# Mutating a minibinder against an Apilactobacillus ArsR/SmtB family transcription factor

Target sequence: MAMAKQEVIAEVAKIYKVLSNERRIRIVTCLMETSEPISVNSICELTDLEQPVVSKQLNLLHQYQIVCKEKQGNKVLYTVDDPHIVEMIADMINHVKHELVGKPHPKNLF

Starting binder, 82 residues: GVEEVLDLFKEIIEKSPSASESAIRAFERLKERVKKAKRKEYIVRLLKNFVYYPSFKEAFSEYAKKYGRDKFEEALEKLKKQ

Computed backbone of the complex, before any changes:
């Protein structure tokens, strides 16, 4: 059964709301650059964030299906495999690098 | 194998009139991730996912309509069984 157009837009807004956070972007980009699924401890090392912070953000990202988790033996490992999420974030990073050089945005939204 | 799929993706990008810089950048990232990956099941997952990338999926679909999916599917099956 196909979702109505309004339901799709609402779900898109939720995904953007979850992604509108620097810590969550740092975690997702970390996962985009790894070659295989990685653990919370590896994410902490790569992002320089503490485990409680990383675990909380990963739970939220997983709840909204932005990251996937899988069990290998006793370990829980994380990936970001959704091609749409990966390419959207990669394109925005490229945009910021090339189009916004020297033109910072306001720190707070009104 | 792996090189067979990567060569196919490269050919599709080079010959597609719709290939964008996004597709080229995505392919370079894919090659780096595949080069670093040690487990075969993850390599297969990376290669399978790539055909659904927004910047590449039209080019792949057009290629598949014109030439079929057999080369891609056979290369993946060989890789899975190795």
């Amino acid at each position: 059964m196909a979702m109505a157009k309004q339901e799709v837009i609402a779900e898109v807004a939720k995904i953007y709301k979850v992604l509108s956070n620097e810590r969550r972007i740092r975690i997702v980009t970390c996962l985009m650059e790894t070659s295989e699924p990685i653990s919370v401890n590896s994410i902490c090392e790569l992002t320089d964030l503490e485990q409680p912070v990383v675990s909380k953000q990963l739970n939220l990202l997983h709840q909204y299906q932005i990251v996937c988790k899988e069990k290998q033996g006793n370990k829980v490992l994380y990936t970001v495999d959704d091609p749409h999420i990966v390419e959207m974030i990669a394109d925005m990073i490229n945009h910021v690098k090339h189009e916004l050089v020297g033109k910072p945005h306001p720190k707070n939204l009104f | 194998g792996v090189e067979e799929v990567l060569d196919l993706f490269k050919e599709i990008i080079e010959k597609s009139p719709s290939a964008s810089e996004s597709a080229i950048r995505a392919f370079e990232r894919l090659k780096e991730r595949v080069k670093k990956a040690k487990r075969k099941e993850y390599i297969v997952r990376l290669l399978k996912n790539f055909v659904y990338y927004p910047s590449f999926k039209e080019a792949f679909s057009e290629y598949a309509k014109k030439y079929g999916r057999d080369k891609f599917e056979e290369a993946l099956e060989k890789l899975k069984k190795q």

The site on the transcription factor spanned a loop (T34 to P37), strand residues E70 and Q72, loop residue D81, and a helical face from P83 to N94. Acidic side chains were plentiful. The binder met this surface with helices 2 and 3 and their adjoining loops.

All structures and outcomes here were computed, and none was measured. Each round mutated the incumbent, the best binder up to that point.

## Round 1: R39Q/Y52D

Binder loop residue R39 hydrogen-bonded to target Q72 and, through its backbone, to target E36. Y52, in helix 3, rested on target P83.

Judged against the incumbent, R39Q/Y52D conferred essentially no change in predicted binding and was not kept. Q39 retained the Q72 bond but not the E36 bond, and D52 still lay against P83. In this pairing, neither the positive charge nor the aromatic ring seemed essential.

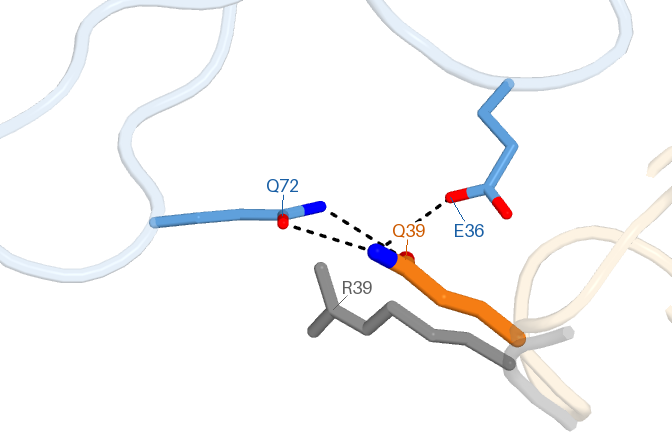
R39Q beside target E36 and Q72, with the old side chain gray, the new one orange and target residues blue. Throughout, dashed lines are the polar contacts of just the one model drawn; the text goes by what most predictions agree on, which may be fewer bonds.

## Round 2: Y42R

Y42, in binder helix 3, lay against target E36 and P37.

The modelled variant was seemingly no different as a binder, so the incumbent stayed. R42 packed against target S35 and E36, hydrogen-bonded to the S35 backbone and formed a salt bridge with D81. Binder R33 also paired with D81, while R39 exchanged its Q72 bond for a salt bridge to E36. The added charge pairs may merely have offset the lost ring packing.

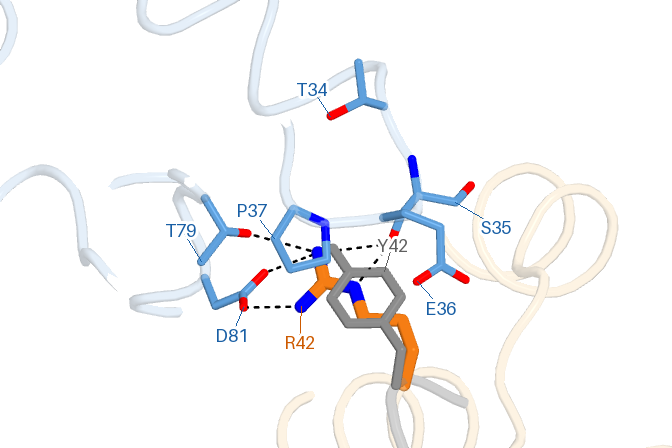
Y42R with target T34 to P37, T79 and D81.

## Round 3: R45S

R45, in binder helix 3, formed salt bridges with target E70 and D81.

R45S underperformed the incumbent in prediction, and no reliable bound arrangement emerged. Serine is short and uncharged, so it probably could neither span these carboxylates nor offset their charge.

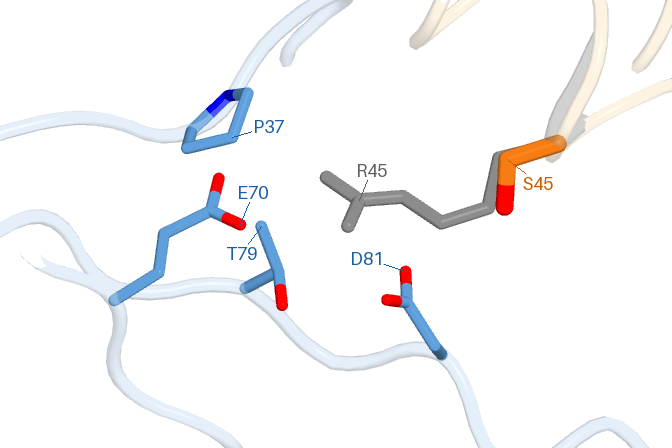
R45S overlaid on the earlier pose, near target P37, E70, T79 and D81.

## Round 4: R25M/R33I

In binder helix 2, R25 paired with target D91 and leaned on N94, while R33 hydrogen-bonded to the target backbone at T34.

Predicted binding was down, and the binder's placement became uncertain. Both hydrophobic replacements removed hydrogen-bond donors facing a polar surface, a plausible cost that could not be apportioned between them.

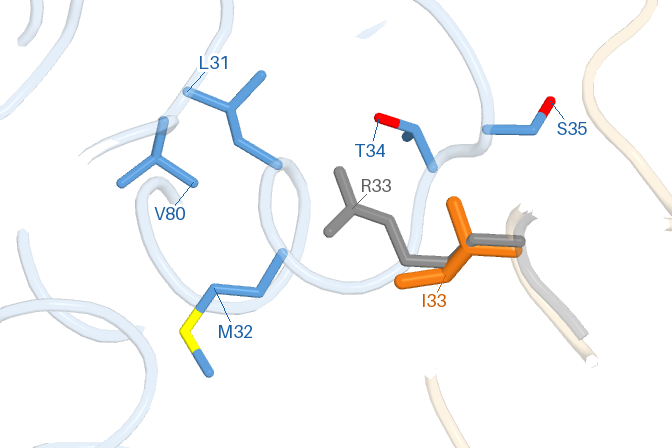
R33I overlaid on the earlier pose, near target M32, T34 and S35.

## Round 5: S22P/A37N

S22, in binder helix 2, hydrogen-bonded to target D91. Loop residue A37 only grazed target S35 and E36.

The computed consequence for complex formation was a loss, with no dependable pose. Proline removes the hydroxyl and can disturb a helix, while asparagine might have crowded the loop. Either could have been responsible.

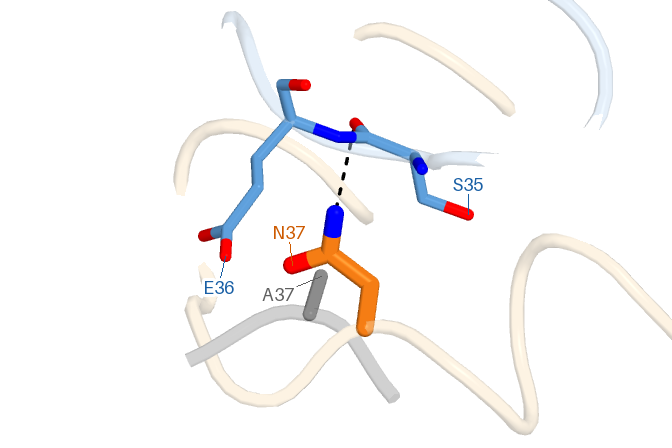
A37N beside target S35 and E36.

## Round 6: R29F/R33N

In binder helix 2, R29 brushed target A90, and R33 bonded to the target's T34 backbone.

Against the incumbent, R29F/R33N conferred diminished predicted binding and left the pose unresolved. Asparagine may have been too short to reach T34. Losing R33 had also accompanied the decline in round 4, but neither round changed it alone.

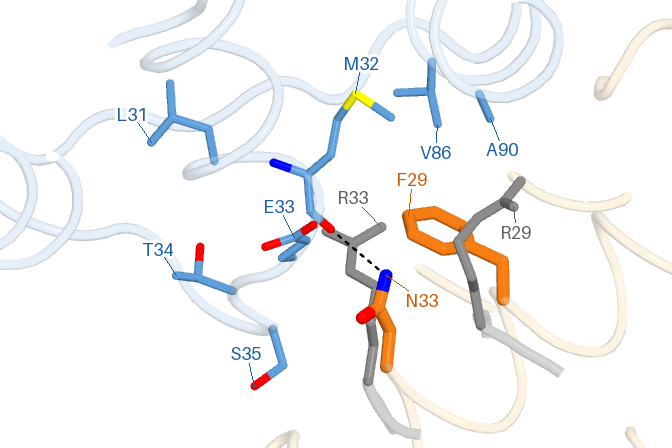
R29F/R33N with target L31 to S35, V86 and A90.

## Round 7: R39N

Binder R39 linked its loop to target E36 and Q72.

The modelled variant was seemingly a weaker binder, without a settled position on the target. Glutamine had been tolerated here alongside Y52D, so charge loss alone was an unlikely explanation. Asparagine, one methylene shorter, may have fallen short of Q72 or altered the loop's shape.

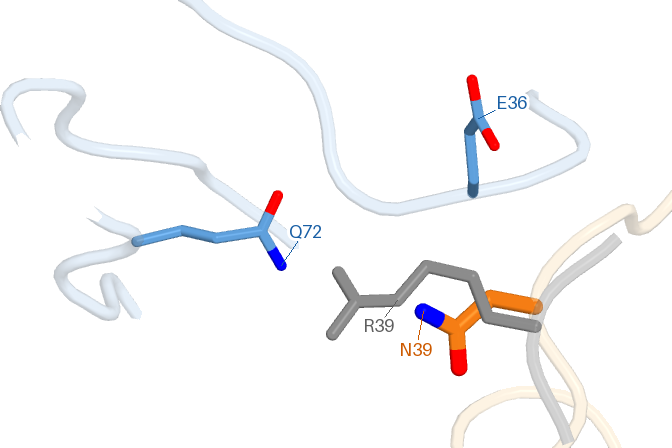
R39N beside target E36 and Q72.

## Round 8: A26L

A26, in binder helix 2, made only glancing contact with target E87.

A26L outperformed the incumbent in prediction and replaced it. L26 packed against E87, and binder R29 now lay on target M32 and hydrogen-bonded to its backbone. Binder R39 lost its Q72 bond and Y53 its E87 packing. Leucine suits a helix and probably filled space beside the glutamate's methylene groups, which offer nonpolar surface despite the charged tip.

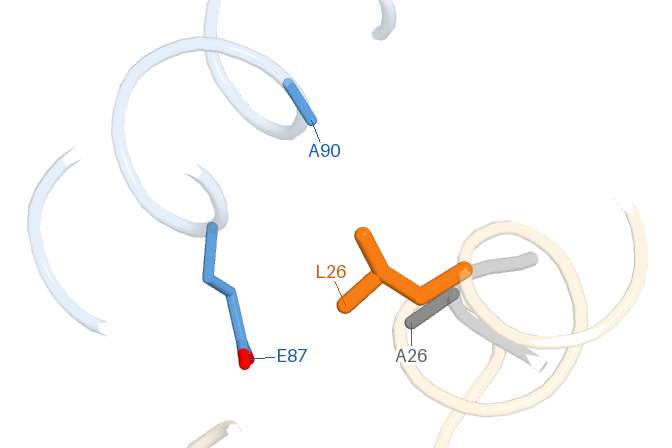
A26L beside target E87 and A90.

## Round 9: S22R/Y42W

Binder S22 hydrogen-bonded to target D91. Y42 covered target E36 and P37 and now also hydrogen-bonded to Q72.

The predicted call was that binding went down. R22 packed against E87 and D91 and formed a salt bridge with the latter, and binder N49 gained contact with target P83. W42 kept the packing but, lacking tyrosine's hydroxyl, lost the Q72 bond. That loss or the added bulk at either position may have outweighed the new contacts.

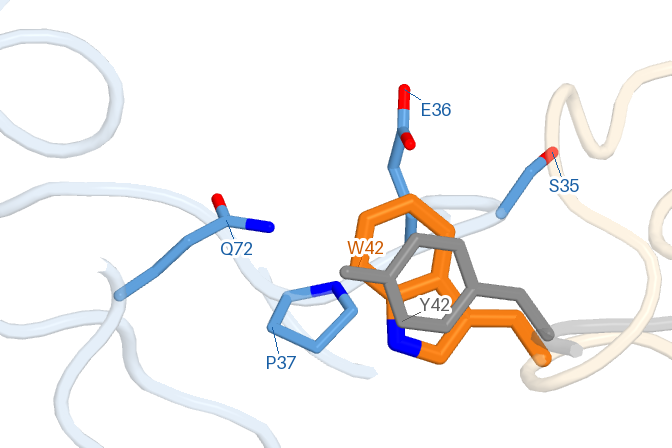
Y42W with target S35, E36, P37 and Q72.

## Round 10: A37P

Binder A37 sat in the loop after helix 2, scarcely touching target S35 and E36.

The computed consequence was a large loss, and no credible pose remained. Proline restricts the backbone and removes its amide hydrogen. It may have distorted the loop through which neighbouring K38 and R39 made backbone bonds to target E36.

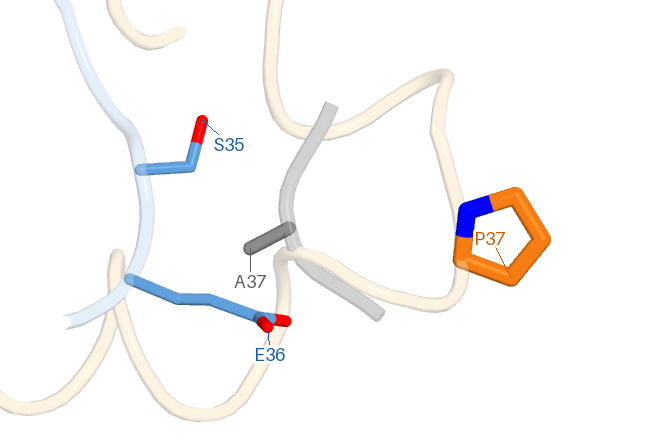
A37P overlaid on the earlier pose, beside target S35 and E36.

## Round 11: Y52M/P54G

Binder Y52 rested on target P83, and P54, in the following loop, lay against target H84 and E87.

Y52M/P54G conferred greatly diminished predicted binding, and the complex was poorly defined. Because position 52 had accepted aspartate in round 1, P54G was the likelier cause, though it was not isolated. Glycine would remove a packing surface and loosen the loop.

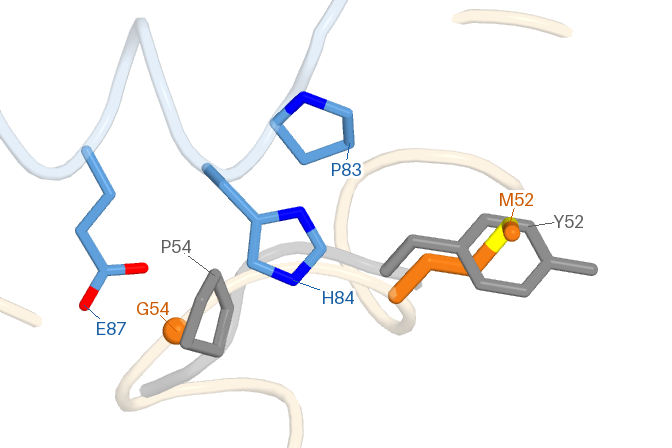
Y52M/P54G overlaid on the earlier pose, near target P83, H84 and E87.

## Round 12: S22R/R25N

Binder S22 and R25 both engaged target D91, and R25 also leaned on N94.

The modelled variant was seemingly a weaker binder. R22 formed salt bridges with target E87 and D91, but N25 lost D91 and hardly reached N94, and binder R29 let go of target M32. Moving the arginine along the helix may have shifted how it sat. As in round 9, new salt bridging from R22 came with no net benefit.

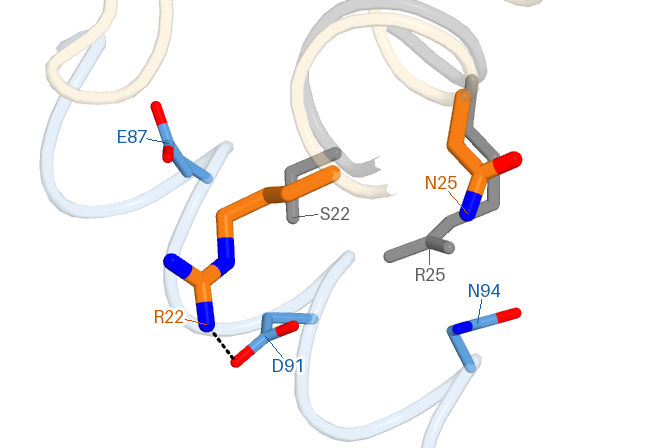
S22R/R25N with target E87, D91 and N94.

## Round 13: K36E

K36, at the end of binder helix 2, only brushed target S35.

K36E fell far below the incumbent in prediction, with no trustworthy pose. So faint a contact did not explain this. The new carboxylate may have been repelled by target E33 and E36, and negative charge also tends to destabilize a helix's C-terminal end.

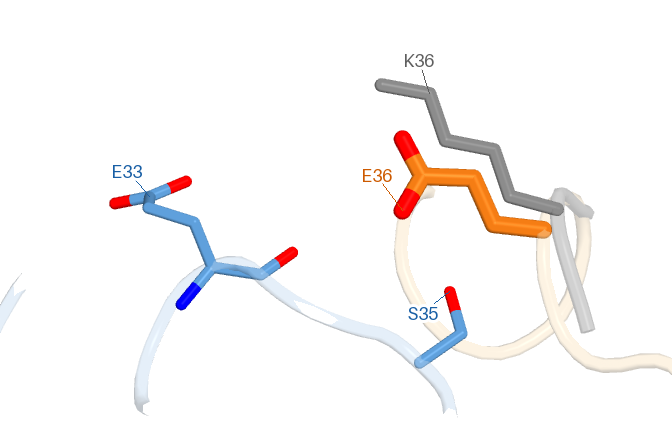
K36E overlaid on the earlier pose, beside target E33 and S35.

## Round 14: R25L/L46H

Binder R25 contacted target D91 and N94. L46, in helix 3, lay just within reach of target S35.

Predicted binding was up, and R25L/L46H became the incumbent. H46 hydrogen-bonded to the S35 backbone. L25 gave up the D91 salt bridge but still packed on N94, which gained a hydrogen bond from binder E21. Binder R29 lost its packing on target M32, and R33 lost bonds to M32 and S35. Histidine plausibly suited the exposed backbone better than leucine, though this round could not separate the mutations.

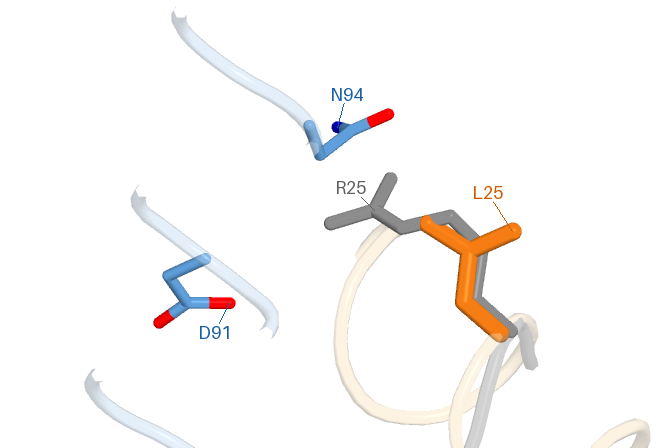
R25L beside target D91 and N94.

## Round 15: L25R/A64V

Binder L25 lay against target N94. A64, in helix 4, had no lasting contact with the target.

The computed consequence was a gain, and this variant took over as incumbent. R25 restored the D91 salt bridge and kept the N94 packing, while binder E21 lost its N94 bond. V64 remained off the interface. The salt bridge was the simplest explanation, although valine could have helped the fold. This also suggested that L46H had driven the previous gain.

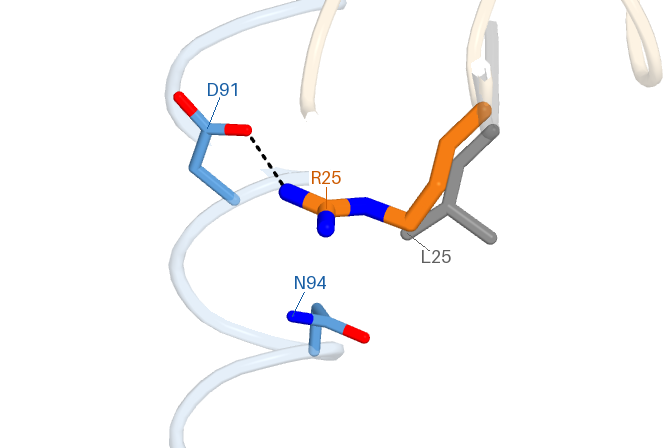
L25R beside target D91 and N94.

## Round 16: R39Y

Binder R39 now packed against target E36 as well as bonding to it through the backbone.

Against the incumbent, R39Y conferred sharply diminished predicted binding, and no convincing pose was found. A rigid ring may have fitted poorly where the flexible arginine and glutamine had been accommodated.

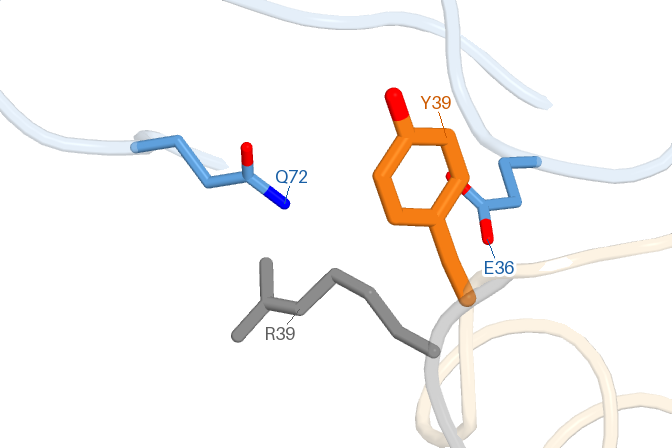
R39Y overlaid on the earlier pose, beside target E36 and Q72.

## Round 17: A19S/R39K

Binder loop residue A19 had no persistent target contact, while R39 bonded to and lay against target E36.

The modelled variant was seemingly a weaker binder. S19 stayed clear of the target, and K39 kept the backbone bond but lost the packing. Positive charge alone apparently did not substitute for arginine's shape, although an indirect effect of A19S remained possible.

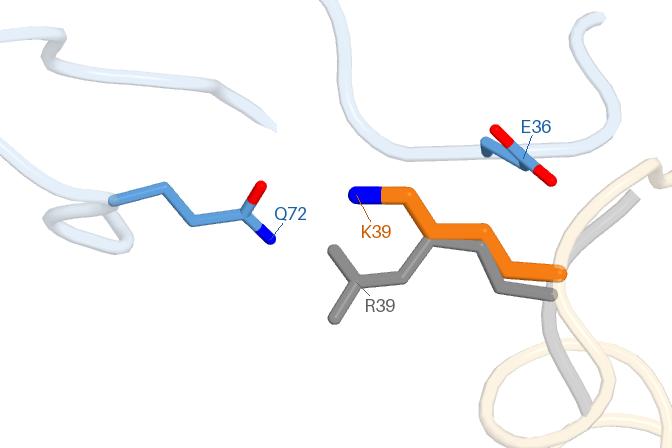
R39K beside target E36 and Q72.

## Round 18: L26A/R29E

Binder L26 packed against target E87, and R29 hydrogen-bonded to the target's M32 backbone.

L26A/R29E underperformed the incumbent by a wide predicted margin. A26 hardly reached E87, E29 made no stable contact, and binder R33 lost its bond to target T34. New packing of binder H46 on target S35 and Y53 on E87 did not compensate. Undoing round 8 probably contributed, as may placing glutamate, which cannot donate to a backbone carbonyl, near an acidic surface.

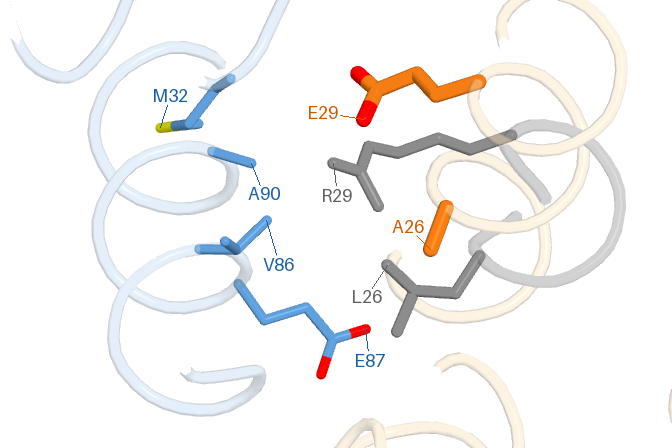
L26A/R29E with target M32, V86, E87 and A90.

## Round 19: L26Y/K36Y

In binder helix 2, L26 rested on target E87 and K36 grazed target S35.

Predicted binding was far down, and the binder's position was unresolved. Tyrosine may have overfilled the space that suited leucine. Removing K36 had also been costly in round 13, so either mutation could have been responsible.

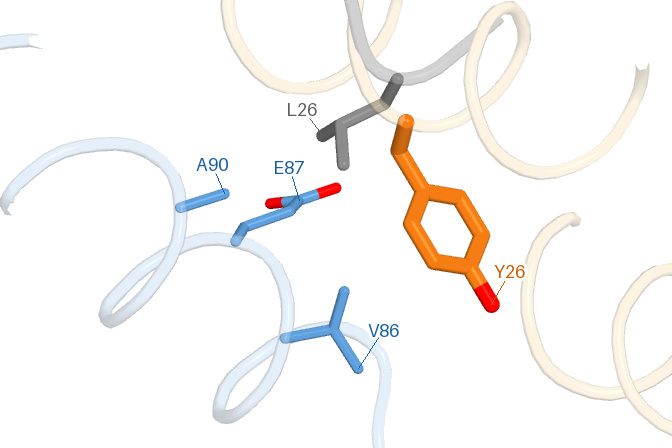
L26Y beside target V86, E87 and A90.

## The final design

The best design came from round 15: GVEEVLDLFKEIIEKSPSASESAIRLFERLKERVKKAKRKEYIVRHLKNFVYYPSFKEAFSEYVKKYGRDKFEEALEKLKKQ

It carried A26L/L46H/A64V, with position 25 back to arginine. Its interface was modelled with confidence, and its predicted binding was far better than that of the starting binder.

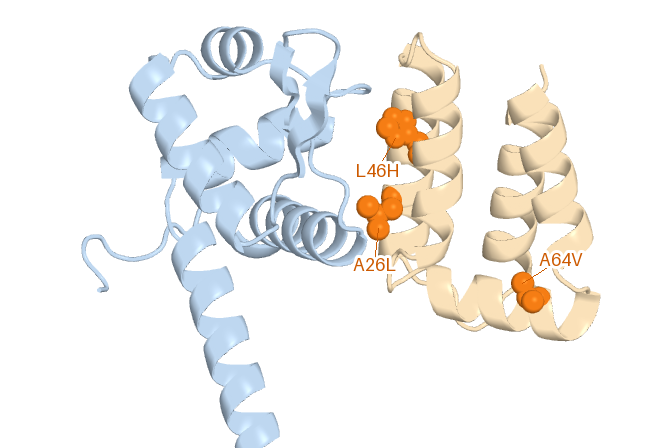
The final complex, with the target pale blue, the binder pale orange and side chains differing from the start as orange spheres.

## What the predictions favored

The predictions favored long, positive binder side chains facing the target's carboxylates: R45 between E70 and D81, and R25 at D91. Along the target's helix, they favored a medium hydrophobe, L26, against E87. Binder Y53 and P54 covered target P83, H84, V86 and E87, while the small, polar S55 and S22 bonded to E87 and D91 respectively.

Around the target loop, the preference was for hydrogen bonds to its backbone: binder R29 to M32, R33 to T34 and H46 to S35. Binder K36, A37 and R39 were best left intact, probably in part to keep the adjoining loop positioned against target E36. Y42 supplied packing on target P37 and a bond to Q72, though arginine had been tolerated there. Much of this evidence came from paired mutations, and the like-charge approach of binder E41 to target E70 went untested.

The predictions argued against shortening R45, reversing the charge at 36, proline at 37, and asparagine or tyrosine at 39. Less certainly, they disfavored glutamate at 29, glycine at 54, replacing R33, and bulky residues at 22 or an aromatic at 26. Extra salt bridges alone did not ensure better predicted binding; side chains apparently also had to fit the space available.